Editing a nanobody against an SseB N-terminal domain protein

The starting design is a 124-residue nanobody set against the strands and neighboring loops of its target, an SseB protein N-terminal domain-containing protein from Pseudomonadota. Every structure here is predicted, and each binding outcome is inferred from those models rather than measured.

Target sequence: MTQEESNIDVNKAVENPVLVAAMERVAREGSDEAKDELLKQLLQANYLAAMFAENLKISSNEENQKTIEQGSTFGVLSAENDGKNYLVLFTDWQALGAYTDQQVSGWILPGQQAWSFALQGDTYDGVVINPAHNALPLERPTLEYLLHLASQ

Starting nanobody: QVQLVESGGGLVQAGGSLRLSCAASGRTFSNNAMGWFRQAPGKEREFVAAIDWGDGDMYYADSVKGRFTISRDNAKNTVYLQMNSLKPEDTAVYYCAAARDLLLFIAGVGPDYWGQGTQVTVSS

Co-folded model of the target and the binder:
Amino acid sequence: MTQEESNIDVNKAVENPVLVAAMERVAREGSDEAKDELLKQLLQANYLAAMFAENLKISSNEENQKTIEQGSTFGVLSAENDGKNYLVLFTDWQALGAYTDQQVSGWILPGQQAWSFALQGDTYDGVVINPAHNALPLERPTLEYLLHLASQ
Amino acid sequence: QVQLVESGGGLVQAGGSLRLSCAASGRTFSNNAMGWFRQAPGKEREFVAAIDWGDGDMYYADSVKGRFTISRDNAKNTVYLQMNSLKPEDTAVYYCAAARDLLLFIAGVGPDYWGQGTQVTVSS
């Protein structure tokens, strides 16, 4: 009999204490050594994106049975700055909670997938990691570089 | 770690029925969502049905409402999809999936775990 109390191990991939420390170091020092360490950690991390329902069309047939109607749409938190649109990412659940009280679902993305998602089409000009505290913006050219490095 | 193993696919005539099973190991009792997607040749993978493990609510895509029923057996850590009144349009590879919550599941971008898939072929 399979153990029913087993946890899905998603929180280990989302805590990122080494990445957070690297981000803090760059904010304090800005040295080339600190930036090189940050780049290394950005490539290895998993991130949270905050997903929400924009227009969720649900009808109920019975108390516990529901239908997701056509035309339902979903969004991910983004931030505008100076006419540019940024995908918001978080290093951990505490960083997400510091940014918003909005009811959202935490979508976990490995770095390569996060960069690829942000680069699809022309929706985003970049990402911003941890916008509530020690925000790290990554512009589109930086994302392209990160994706290139991840593919090697 | 969560592992998902599907079974129950096959060839069936239109109007027929099949029951798919998905056995999960490593599953938690938190507000997880578990259920089914399908992918027909040349089409994107689409949501079929999900059950919210926390409150037991069952969700269906419009294309399958009234014909498909999702259910669970907590003792076996297993989710079932009873597919009735099958149509040729239901022909697809059916994938079991699990996500941390229902919204992530329904959106189709957030399931953290996927099975390998089971073929369902409905002949006319």

Numbering runs sequentially along each chain. Binder Met58 and Tyr60 form backbone hydrogen bonds along target Asn64 to Ile68, while binder Asp57 makes a salt bridge with target Lys66. In the CDR3 loop, Leu103, Leu104, Ile106, Ala107 and Val109 cover a hydrophobic surface that includes target Met51, Phe74 and Trp107. The CDR1 loop meets the target's N-terminal stretch. Each step edits the best design so far, called the reference.

What does R100S/P111I do in CDR3? It is predicted to strengthen binding and becomes the reference. Binder Arg100 lay against target Val10 and Ile108 and hydrogen-bonded to the Gly106 backbone, whereas serine meets target Lys12 in a shifted pose. Neither residue at binder position 111 makes steady contact, and the contacts do not explain the gain.

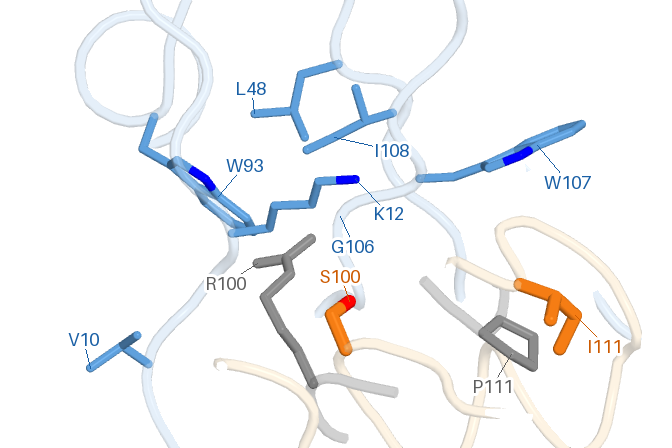
R100S/P111I near target Val10, Lys12 and Ile108, with old side chains gray, new ones orange and target residues blue. Throughout, dashed lines are the polar contacts of just the one model drawn; the text goes by what most predictions agree on, which may be fewer bonds.

How does N32K/A107Y fare? This variant is predicted to bind better, and both edits carry forward. As the pose shifts, binder Lys32 settles against target Val10, which asparagine only grazed. Binder Tyr107 keeps alanine's contact with target Phe74, trades Met51 for Ala53 and Thr73, and hydrogen-bonds to Ser72 and the Thr73 backbone. Fuller packing at either site may help.

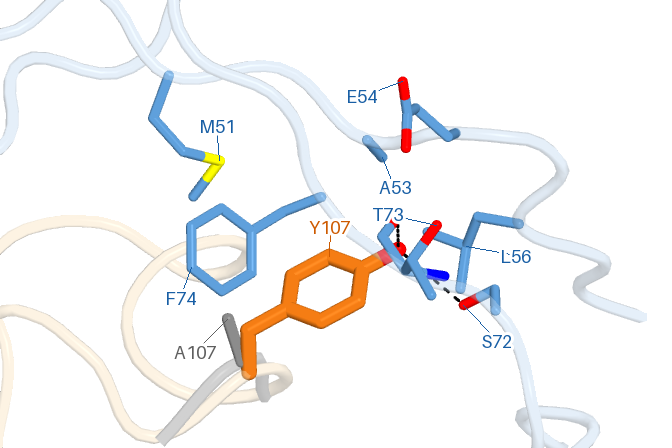
A107Y beside target Ala53, Ser72, Thr73 and Phe74.

What follows from Y59F/Y107W? Binding is predicted to weaken, so the reference stands. Binder Phe59 loses tyrosine's contact with target Ile58. Binder Trp107 still lies against target Thr73 and Phe74 but lacks tyrosine's hydrogen bonds, and the pose moves. Either loss could contribute.

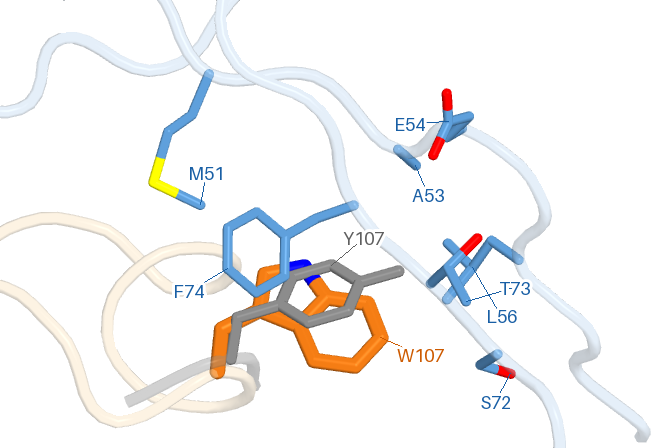
Y107W beside target Met51, Ser72, Thr73 and Phe74.

How does N31V/K32G in CDR1 compare? It is predicted to bind worse and is dropped. Binder Val31 only brushes target Ile8, and Gly32, having no side chain, gives up lysine's contact with target Val10. Glycine may also loosen the loop.

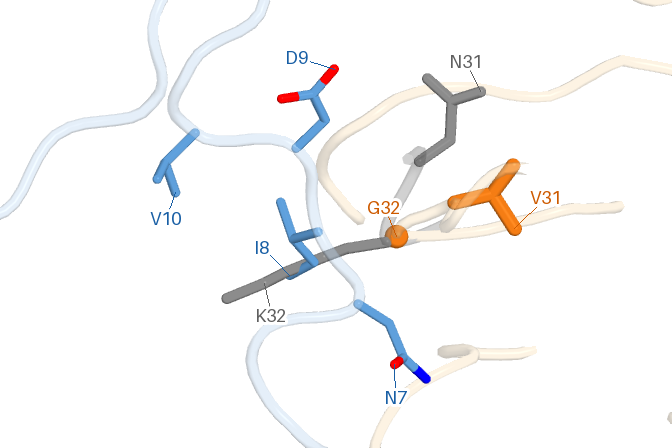
N31V/K32G near target Ile8, Asp9 and Val10.

What happens with S30N/N31L? This step is predicted to weaken binding greatly. Binder Ser30 touches target Asp9 and Val10 and shares a backbone hydrogen bond with Val10. Its replacement meets only target Ile8, and binder Leu31 finds no steady partner. Losing that CDR1 anchor is a plausible cause.

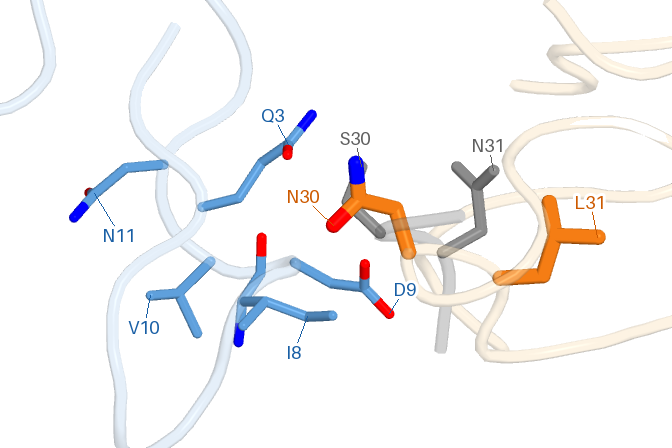
S30N/N31L near target Ile8, Asp9 and Val10.

And S30R/Y107Q? The design is predicted to bind far worse. Binder Arg30 meets target Asn7, and the backbone bond to Val10 is again missing. Binder Gln107 touches target Met51 and Phe74 without tyrosine's ring or hydrogen bonds. The pose shifts, and both sites may share the blame.

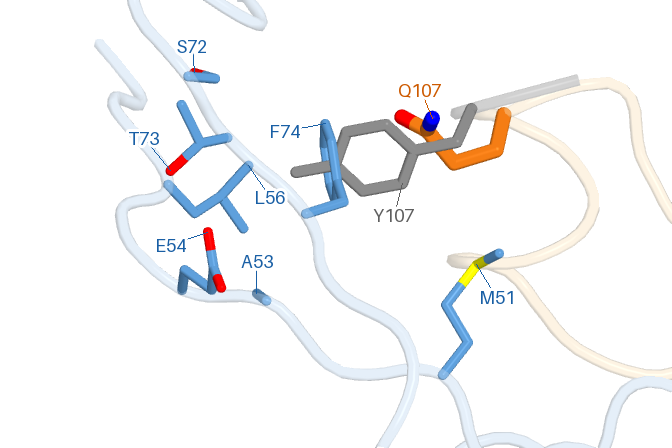
Y107Q beside target Met51, Ser72, Thr73 and Phe74.

What is the effect of S30G/N31I? Predicted binding weakens sharply. Neither new residue holds a steady target contact. Binder Asn31 hardly touched target Val10 anyway, so the loss of serine's packing and backbone bond seems the likelier reason.

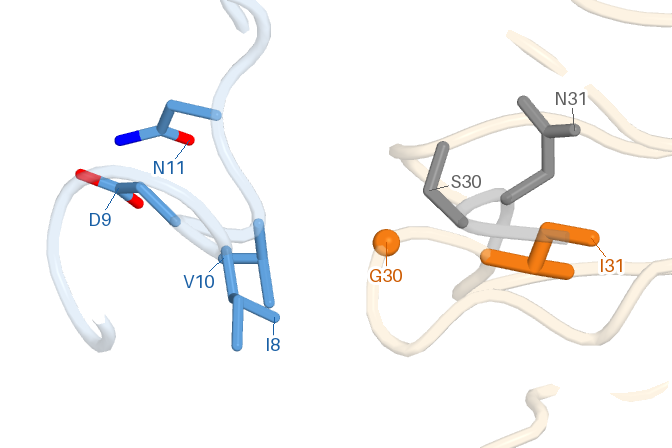
S30G/N31I near target Asp9, Val10 and Asn11.

Where does K32R/D57S lead? It is predicted to bind much worse. Binder Arg32 preserves the contact with target Val10, but binder Ser57 exchanges the salt bridge to target Lys66 for a hydrogen bond to Asn64. This suggests that the charge pair matters, although the edits are not tested separately.

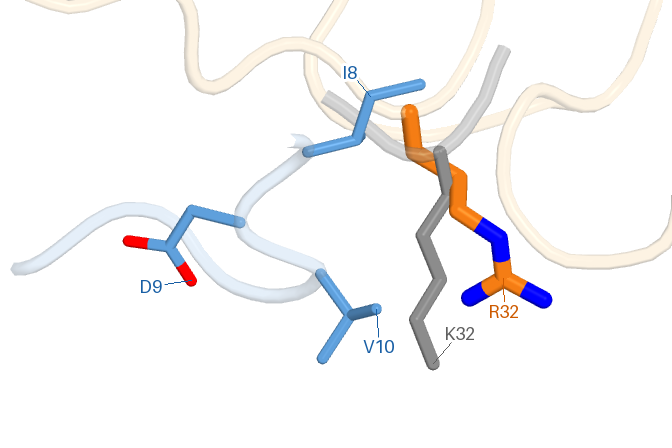
K32R near target Ile8, Asp9 and Val10.

What about N31I/K32W? The pair is predicted to weaken binding substantially, leaving the reference unchanged. Binder Ile31 has no steady contact, and Trp32 only skims target Val10, where lysine sat closely. The rigid ring may fit this edge poorly. Binder Phe47 also parts from target Ile68.

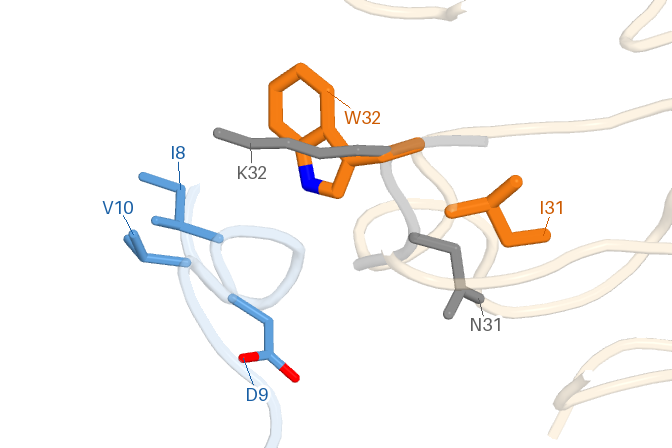
N31I/K32W near target Ile8, Asp9 and Val10.

How does N31I/I106L turn out? It is predicted to bind better and becomes the reference. Binder Ile31 still lacks a steady partner, while position 106 moves from target Ile68 to Leu56. In the shifted pose, binder Leu103 gains target Met51 and Phe52, and binder Tyr107 swaps its earlier hydrogen bonds for ones to the backbones of target Phe52 and Gly75. Leucine's different branching may let CDR3 seat better, though neither edit is isolated.

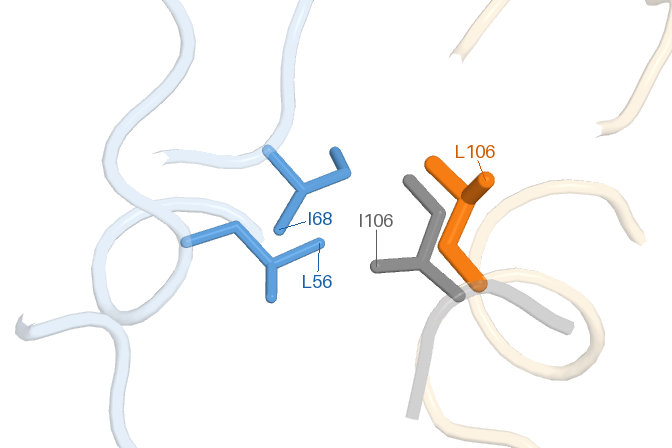
I106L with target Leu56 and Ile68.

What does D101S/V109E bring? Binding is predicted to weaken greatly. Binder Ser101 retains aspartate's hydrogen bond to target Ser105. Binder Glu109 stays against target Trp107 and adds a backbone hydrogen bond there, but loses valine's contact with target Phe74. A charge beside this hydrophobic surface may be costly.

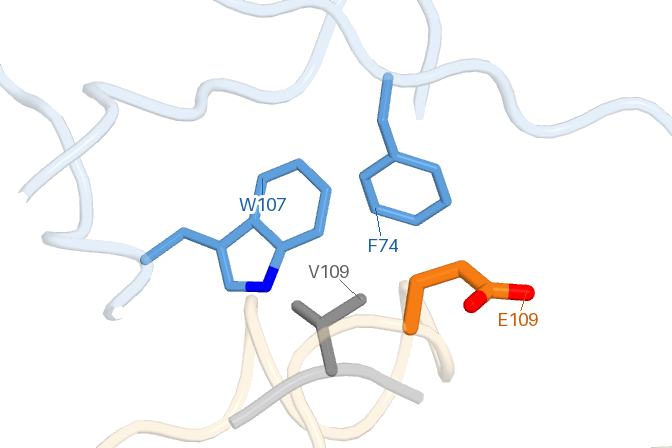
V109E beside target Phe74 and Trp107.

How does the design respond to M58N/Y59D in CDR2? It is predicted to bind far worse. In the reference, binder Met58 and Tyr59 rest on target Gln65 and Lys66. Shorter polar side chains may undermine that packing, but the variant cannot be placed reliably, so its contacts are unknown.

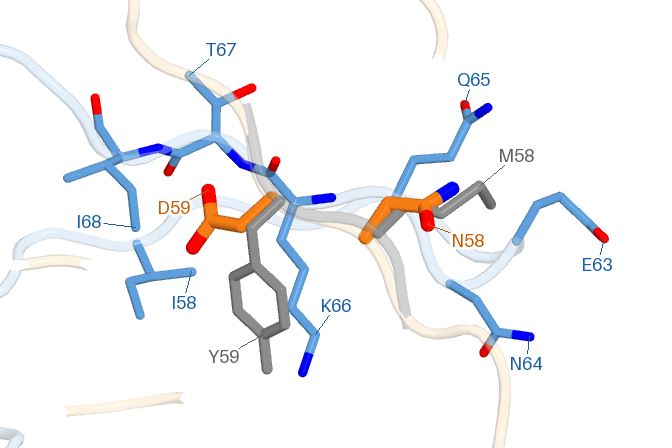
M58N/Y59D laid onto the reference pose, near target Gln65, Lys66 and Ile68.

What comes of D101V/G110D? These edits are predicted to weaken binding severely. Valine cannot supply the side-chain hydrogen bond that binder Asp101 makes to target Ser105, and aspartate adds bulk and charge where binder Gly110 grazed target Lys12 and Trp107. With the new pose uncertain, both explanations are tentative.

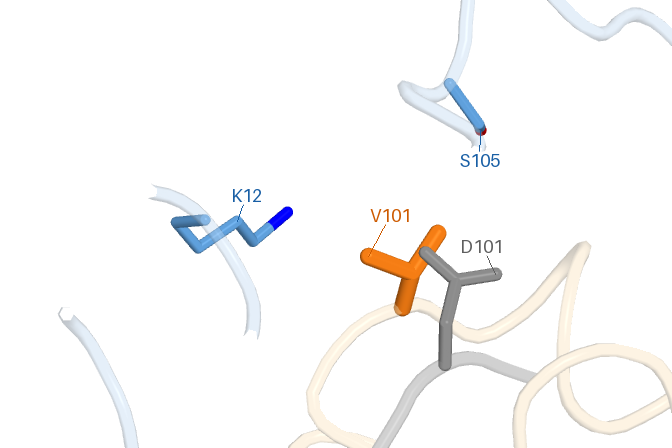
D101V with target Lys12 and Ser105.

And L103Y/D112W? This variant is predicted to bind much worse. Binder Leu103 nestles among target Met51, Phe52, Ala53, Leu56 and Ser105, whereas tyrosine, perhaps too large, keeps only Leu56 as the pose shifts. Binder Trp112 reaches target Val10 and Ile108 but forfeits aspartate's salt bridge to Lys12.

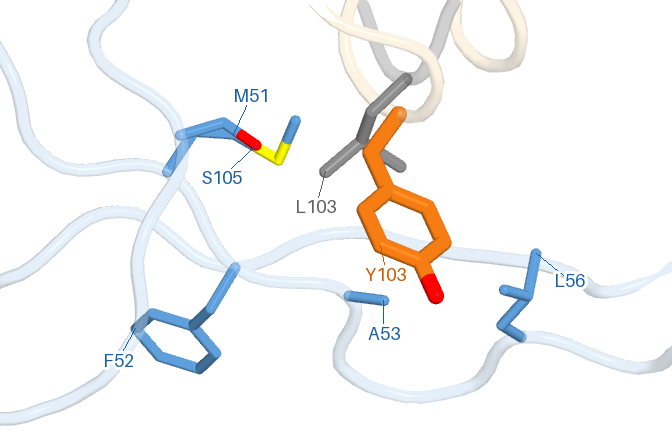
L103Y among target Met51, Phe52, Ala53, Leu56 and Ser105.

What does Y107R/V109A change? Predicted binding is far weaker. The edits remove a ring that covered target Met51, Leu56, Phe74 and Gly75, and trim a side chain that touched target Phe74 and Trp107. Lost hydrophobic packing is a reasonable guess, but no dependable pose emerges to support it.

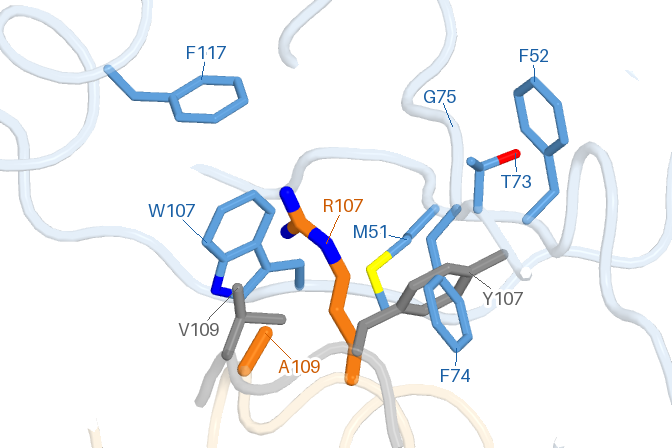
Y107R/V109A near target Met51, Phe74, Gly75 and Trp107.

How does S100P/Y107S compare with the reference? It is predicted to bind far worse and is set aside. Binder Ser107 still touches target Met51 and Phe74 but loses Leu56 and the hydrogen bonds to the Phe52 and Gly75 backbones, probably for lack of reach. Binder Pro100 drops a faint contact with target Lys12 and may constrain the loop.

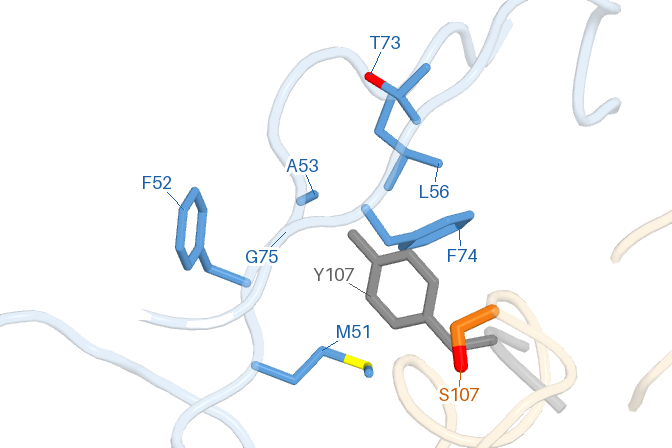
Y107S near target Met51, Phe52, Phe74 and Gly75.

The best design overall carries N31I/N32K/R100S/I106L/A107Y/P111I. It is predicted to bind far better than the start, with a confidently modelled interface.

Final nanobody: QVQLVESGGGLVQAGGSLRLSCAASGRTFSIKAMGWFRQAPGKEREFVAAIDWGDGDMYYADSVKGRFTISRDNAKNTVYLQMNSLKPEDTAVYYCAAASDLLLFLYGVGIDYWGQGTQVTVSS

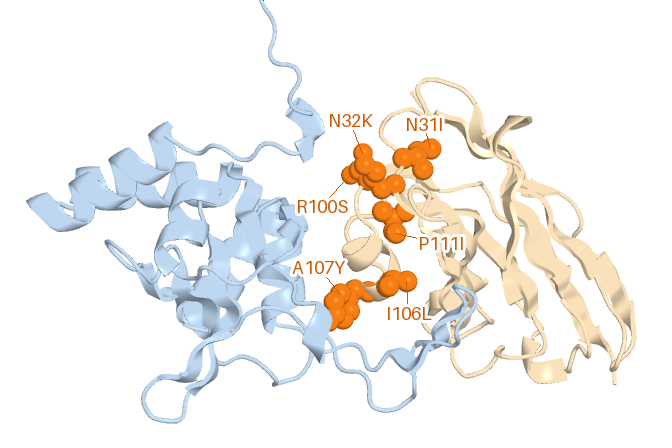
The whole final complex, with the target pale blue, the binder pale orange and side chains that differ from the start as orange spheres.

The predictions favor a binder whose CDR3 covers target Met51, Leu56, Phe74 and Trp107 with well-fitted hydrophobic side chains. On the binder, that means leucines at 103, 104 and 106, valine at 109, and tyrosine at 107, which combines ring packing with hydrogen bonding. They also favor backbone pairing with target Lys66 and Ile68 through binder Met58 and Tyr60, supported by aromatic Phe47 and Tyr59. Around these patches, binder aspartates at 57, 112 and 101 meet target Lys66, Lys12 and Ser105, respectively. The favored binder also keeps Ser30, Lys32 and a small Ser100.

The models argue against replacing binder Ser30 or Tyr107, removing the salt bridges, enlarging Leu103, charging positions 109 or 110, or putting short polar residues at 58 and 59. Because every step pairs edits, these preferences for single positions remain inferences.